# Side-chain replacements in a minibinder against a Pleosporales AA1-like protein

## The starting design

The target was an AA1-like domain-containing protein from Pleosporales, possibly a single domain of it.

Target sequence: MQFSTILASTVLAFATGITAAPTPGQVTLRIFNDQSGINSEATIAADGKPNYITTIFANTAIGNAGFVGTSAQLVQFSDTTKCTLVNQNGWNWTIELDGRSKNFADLDGDVTKPIPTWIGGFTFQCSQA

Starting binder, 63 residues: GPPRYINDDAIRFLRRMARWELNNGGVEAAIEFSRETFPDPDQAEQARRILEEVIREWERERQ

Predicted structure:
């Protein structure tokens, strides 16, 4: 019976058709809504490309609750990681995060009490060394 | 390399949420919250010190 051999050959052909490039490091972003007590995470490649919040947090607690957050945290990153959350739907707004001095940020800038912020119009992008 | 620090935004967040946990679940809930939020060993040590201050303040308010 040679049926299984043919399937194995097909799988190997697909595997050899992909040229291995250096894999960019990964960054994991956690979004909190500390008024509702929920949080969830999303992981992206640190390749500089924009990632829509509605895509990477889809089917997560934050996404299922409507993409509202109060704080953002880098949870998986390197010392050279540089990230932004950028509003793509409305006025220009950029929140910076990095792997050294600012791996946690309030989303609304209120130092005394966080105001829940809709981030469904944002992109998240990171680079690292 | 140098240890990863908790920045001012994270400190304010930790203090606010720890007080909520203390009021609603006591010391054990606040400790668990801190561990889950800051898994990095350097940040976890800093968070523990901050949490000890918050617990002491909370206990004094209840006397």

The binder's N-terminal loop ran past the target's F77, D79 and R100. Helix 1 lay across the target's F32 and F104, on strands, and D34, in a loop. Helix 2 reached the target's R30 and Q73, and helix 3 its N103.

All structures and binding changes were computed by a prediction model, not measured. Each candidate was built on, and compared with, the best design so far, the incumbent.

## The N-terminal loop

N7W appeared to leave the modelled binder much worse at binding. The binder's N7 had rested against the target's F104 and hydrogen-bonded to its backbone. The candidate could not be placed reliably, perhaps because tryptophan was too bulky for this close polar contact.

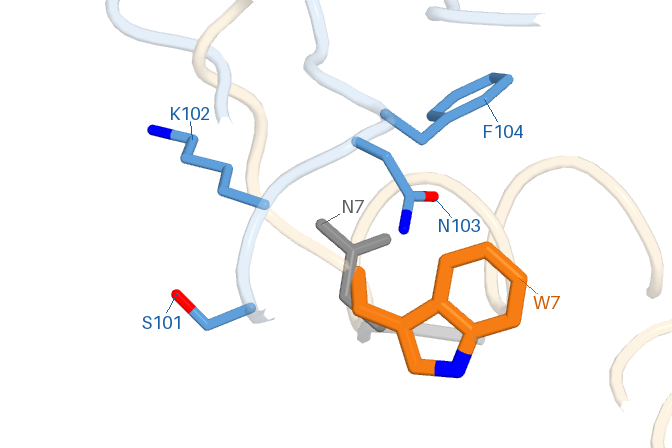
N7W laid onto the earlier design's pose beside the target's S101 to F104, with the old side chain gray, the new one orange and target residues blue. Here and below, any dashes link polar atoms that lie close in one sampled model; only those that persist from model to model count as bonds in the text.

P2D gave a probable loss in predicted affinity. The proline had leaned on the target's R100 and made a backbone hydrogen bond to it. Aspartate might have paired with that arginine, but no dependable pose emerged, suggesting that the ring's shape and rigidity mattered more.

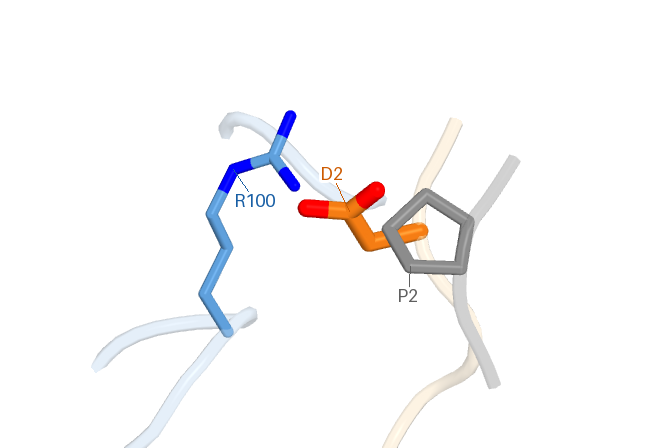
P2D beside the target's R100.

## Helix 1 and the surface around D34

Predicted binding strength for R16M was far lower than for the incumbent. The binder's arginine had formed a salt bridge with the target's D34 and touched P114. Methionine offered length without charge, and the complex became uncertain.

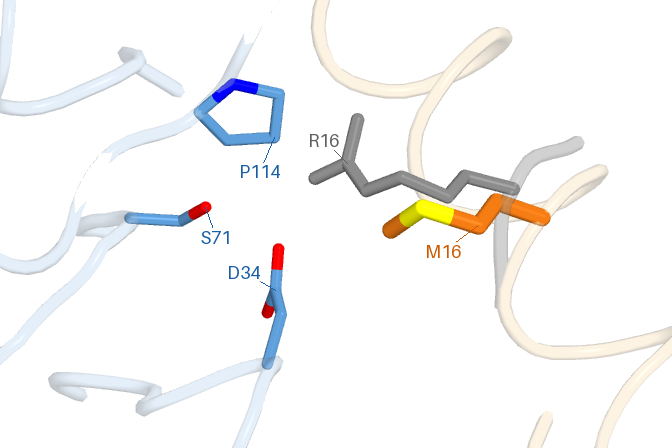
R16M with the target's D34, S71 and P114.

In the model, M17H made binding worse. The binder's methionine had lain against the target's D34. Histidine gave no trustworthy pose, possibly because its rigid ring could not adapt to that surface.

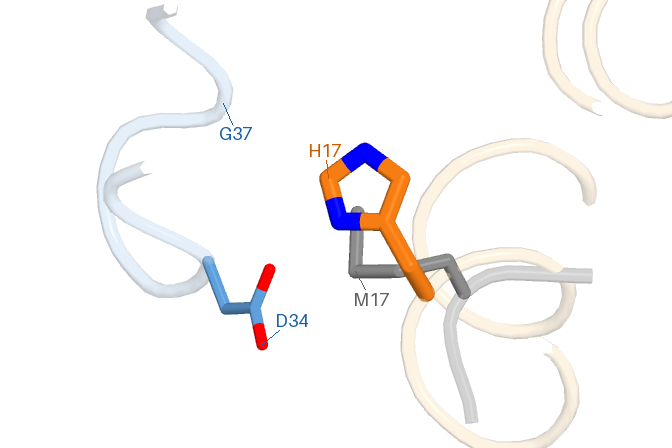
M17H with the target's D34 and G37.

F13I brought a large loss in expected affinity. The binder's phenylalanine had nestled among the target's F32, D34 and F104. With isoleucine the binding mode was unresolved; a shorter, branched side chain probably could not span this largely aromatic patch.

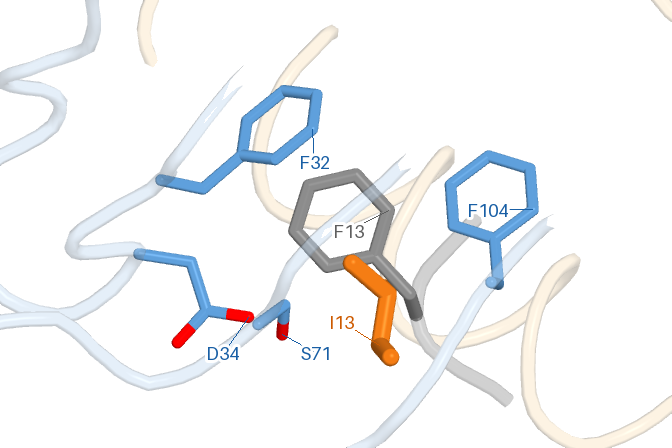
F13I with the target's F32, D34, S71 and F104.

Computed binding for R16L fell far below the incumbent's. Leucine suits a helix but cannot form a salt bridge with the target's D34, and the candidate found no convincing position.

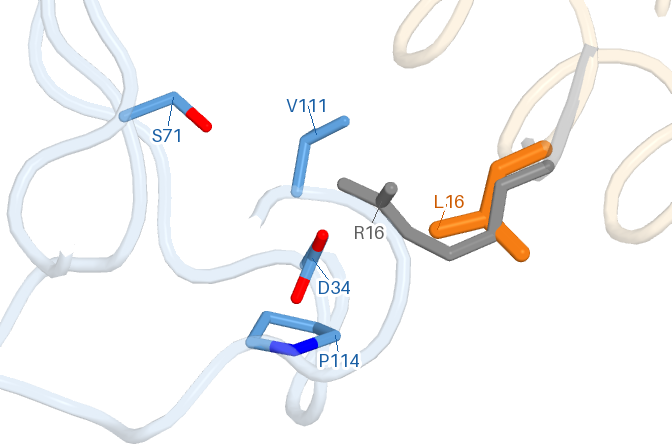
R16L with the target's D34, S71, V111 and P114.

## Across the N-terminal loop and helix 1

Y5H in the loop and D9N in helix 1 together appeared to worsen predicted binding. The binder's Y5 had only grazed the target's N103, whereas its D9 had touched F104 and hydrogen-bonded to the backbone of D106. A neutral amide may accept that bond less well, but the pose was uncertain and neither replacement was isolated.

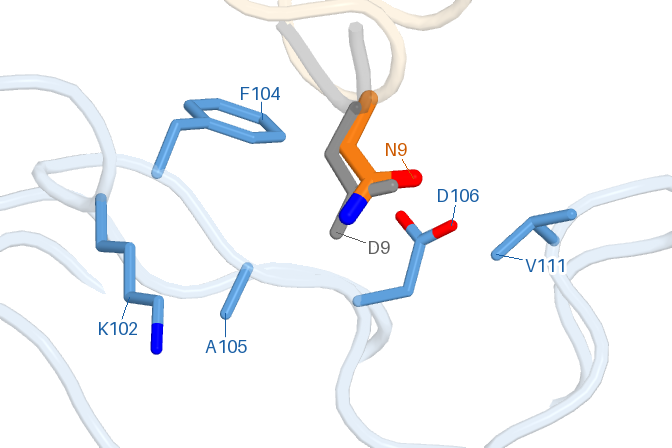
D9N with the target's K102, F104, A105, D106 and V111.

R16V was predicted to cost a great deal of affinity, and its placement was unreliable. Three hydrophobic side chains of different sizes had now fared alike here, pointing to the lost charge pairing with the target's D34 as the likely cause.

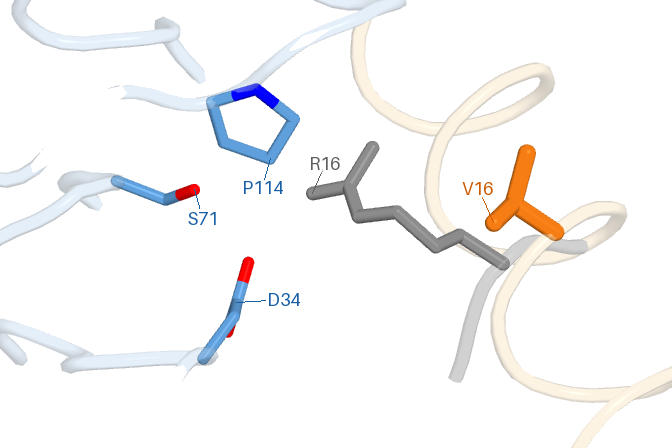
R16V with the target's D34, S71 and P114.

Binding for N7Q seemed far weaker than for the incumbent in the model. Glutamine retained the amide but added a methylene, and no firm pose resulted. The bond to the target's F104 backbone probably depended on asparagine's exact reach.

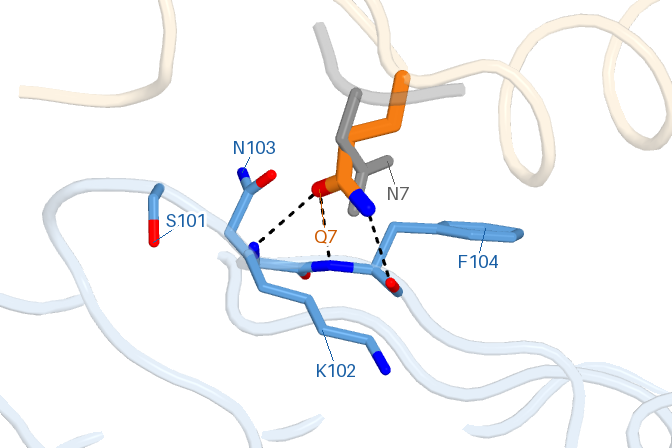
N7Q with the target's S101 to F104.

R4Y in the loop, combined with R12S in helix 1, left predicted binding much worse. The binder's R4 had formed a salt bridge with the target's D79, lain against F77 and hydrogen-bonded to its backbone. The binder's R12 had likewise touched V111 and bonded to its backbone. Both long, charged donors were removed at once, so the unresolved complex could not be blamed on either alone.

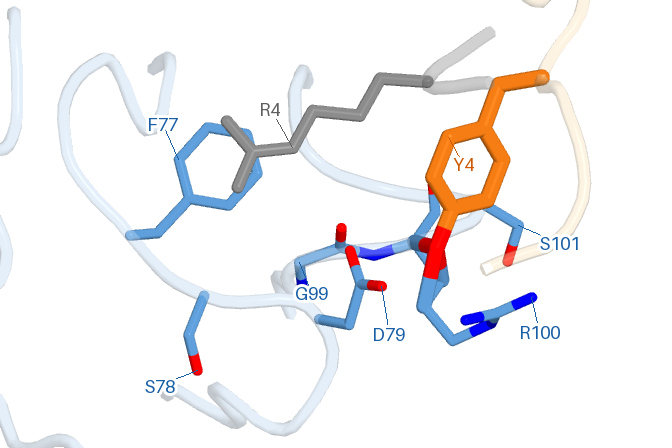
R4Y with the target's F77 to D79 and G99 to S101.

M17F gave a probable loss in computed affinity, with no settled pose. As with histidine, a stiff ring may have fitted against the target's D34 less well than flexible methionine.

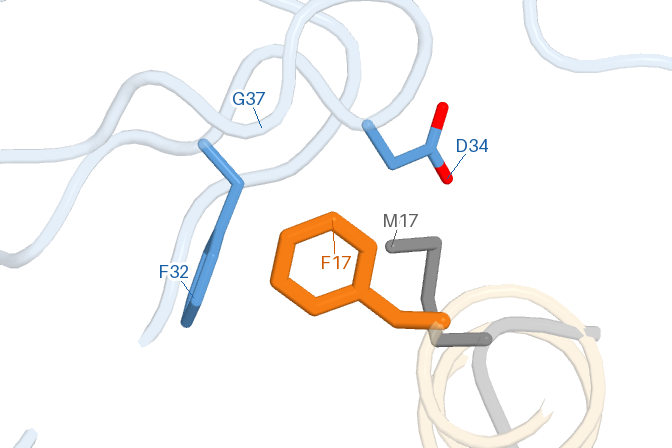
M17F with the target's F32, D34 and G37.

With Y5E and N7S together, expected binding was far below the incumbent's and the complex was poorly defined. Serine may have been too short to reach the target's F104 backbone, consistent with the other N7 results, although the glutamate could also have contributed.

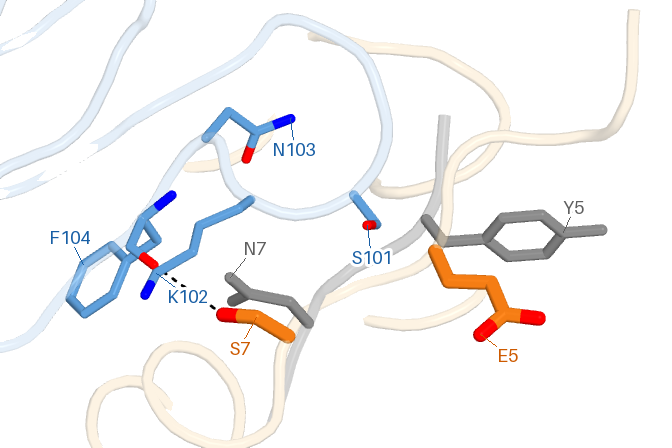
N7S and Y5E with the target's S101 to F104.

## The flanks toward N103, V111 and R30

Q43S, in helix 3, appeared to weaken modelled binding. The glutamine had hydrogen-bonded to the target's N103. Serine probably fell short of that partner, though the pose was too uncertain to confirm this.

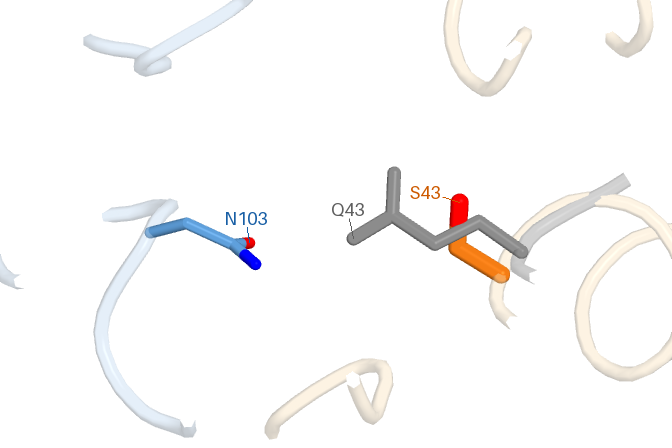
Q43S beside the target's N103.

R12P produced a large loss in predicted affinity and no credible pose. Proline could not reproduce arginine's hydrogen bond to the target's V111 backbone. Lacking a backbone NH, it may also have distorted helix 1.

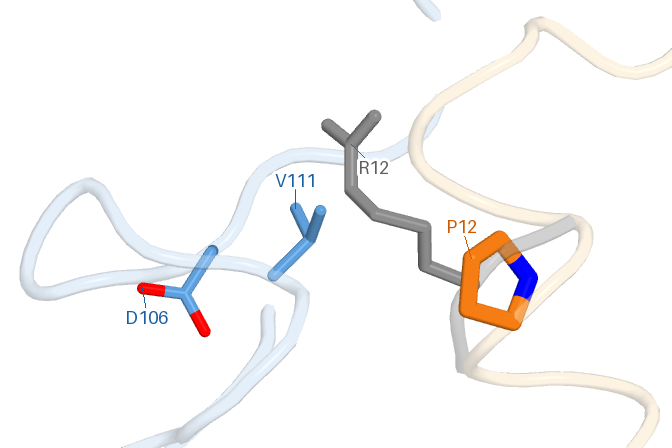
R12P with the target's D106 and V111.

Computed binding for E36R, in helix 2, was lower than for the incumbent. The binder's E36 had bonded to the target's R30 through its backbone, which arginine could also do in principle. The candidate's placement was doubtful, however, plausibly because it brought a positive charge near R30.

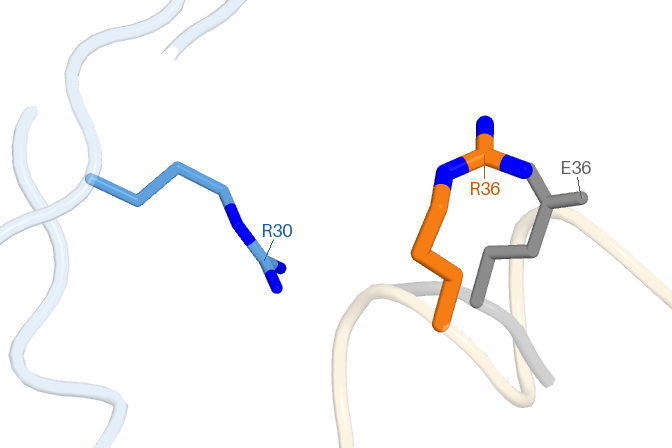
E36R beside the target's R30.

In the model, Q43E appeared to improve binding, and it was carried forward. Glutamate kept the hydrogen bond to the target's N103, perhaps as a stronger acceptor with the same reach as glutamine. The binder's R4 also switched its hydrogen bond from the backbone of the target's F77 to that of G99, so the gain may not have been purely local.

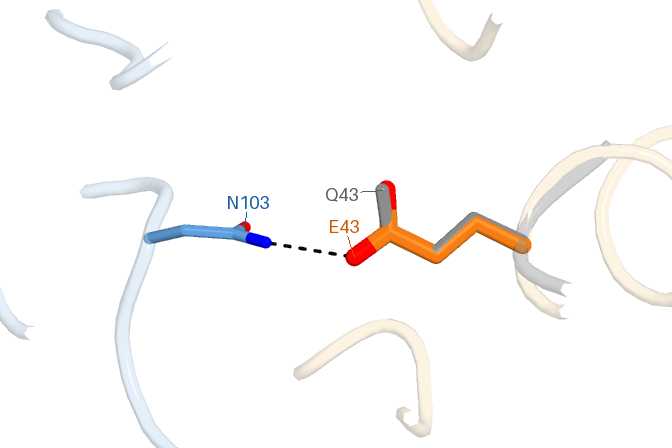
Q43E beside the target's N103, with the old binder laid onto the new pose.

## Around the rim of the interface

W20K, in helix 1, gave a probable gain in predicted affinity and joined Q43E in the incumbent. The tryptophan had made no lasting contact with the target, whereas lysine hydrogen-bonded to the backbone of the target's D34. A flexible, positive donor seemed suited to this acidic spot.

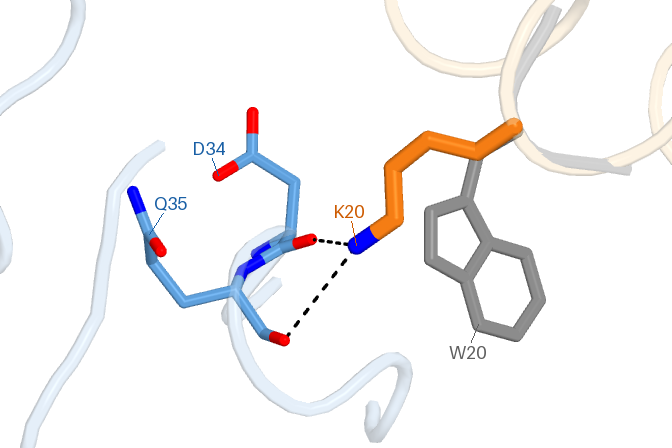
W20K with the target's D34 and Q35.

Expected binding for R4K was lower than for the incumbent, and the arginine was retained. Lysine preserved the salt bridge with the target's D79 and no longer crowded the like-charged R100, but lost the contact with F77 and the bond to the G99 backbone. The binder's P3 also lost its backbone bond to R100. Charge alone apparently could not substitute for arginine's flat, multi-donor head.

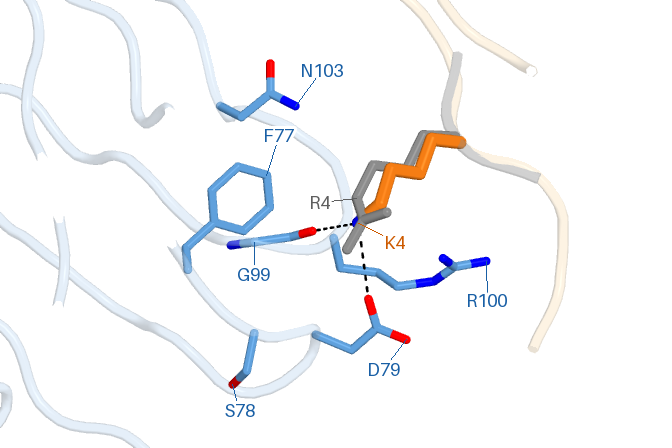
R4K with the target's F77 to D79, G99, R100 and N103.

A18G in helix 1 and P39T in the loop after helix 2 together improved modelled binding, and both were kept. Neither position touched the target consistently before or after, so contacts did not explain the gain. A subtle backbone adjustment was possible, but neither replacement was tested alone.

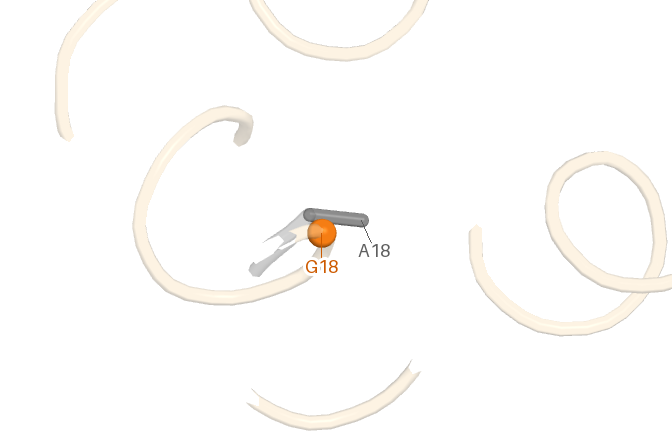
A18G, with no target residue close enough to be drawn.

## The resulting design

The best design overall carried A18G, W20K, P39T and Q43E. It was predicted to bind far better than the starting design, and its interface was modelled with confidence.

Final sequence: GPPRYINDDAIRFLRRMGRKELNNGGVEAAIEFSRETFTDPDEAEQARRILEEVIREWERERQ

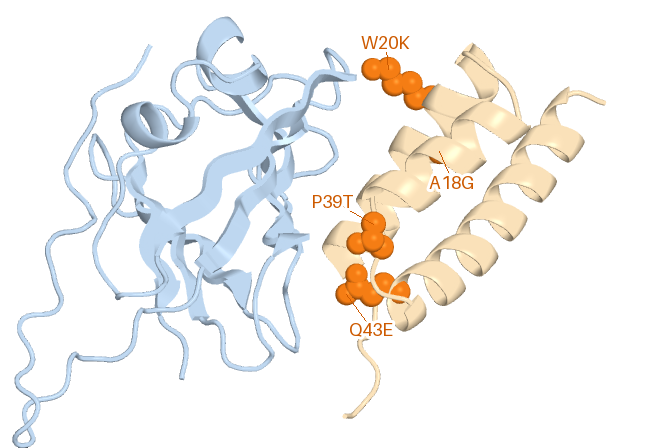
The whole final complex, with the target pale blue, the binder pale orange and side chains that differ from the start as orange spheres.

## What the target wants from a binder

Along helix 1, the predictions favored an aromatic F13 over the target's F32 and F104, with the binder's D9 and A10 also against F104 and its R12 against V111. Around the target's D34, they favored arginine at binder position 16 for the salt bridge, flexible methionine at 17 and lysine at 20 to reach the backbone.

In the N-terminal loop, they favored proline at position 2 beside the target's R100, arginine at 4 to engage F77, D79 and G99 together, and asparagine at 7 for the F104 backbone. In helix 3, glutamate at 43 was the preferred partner for the target's N103. G18 and T39 were supported only as a pair.

The largest predicted losses from single replacements argued against hydrophobic residues at binder position 16, larger side chains at 7, isoleucine at 13 and proline at 12. Rings at 17, aspartate at 2, lysine at 4, arginine at 36 and serine at 43 were also disfavored. Overall, the predictions favored preserving the central aromatic and polar contacts while refining hydrogen bonds at the edges.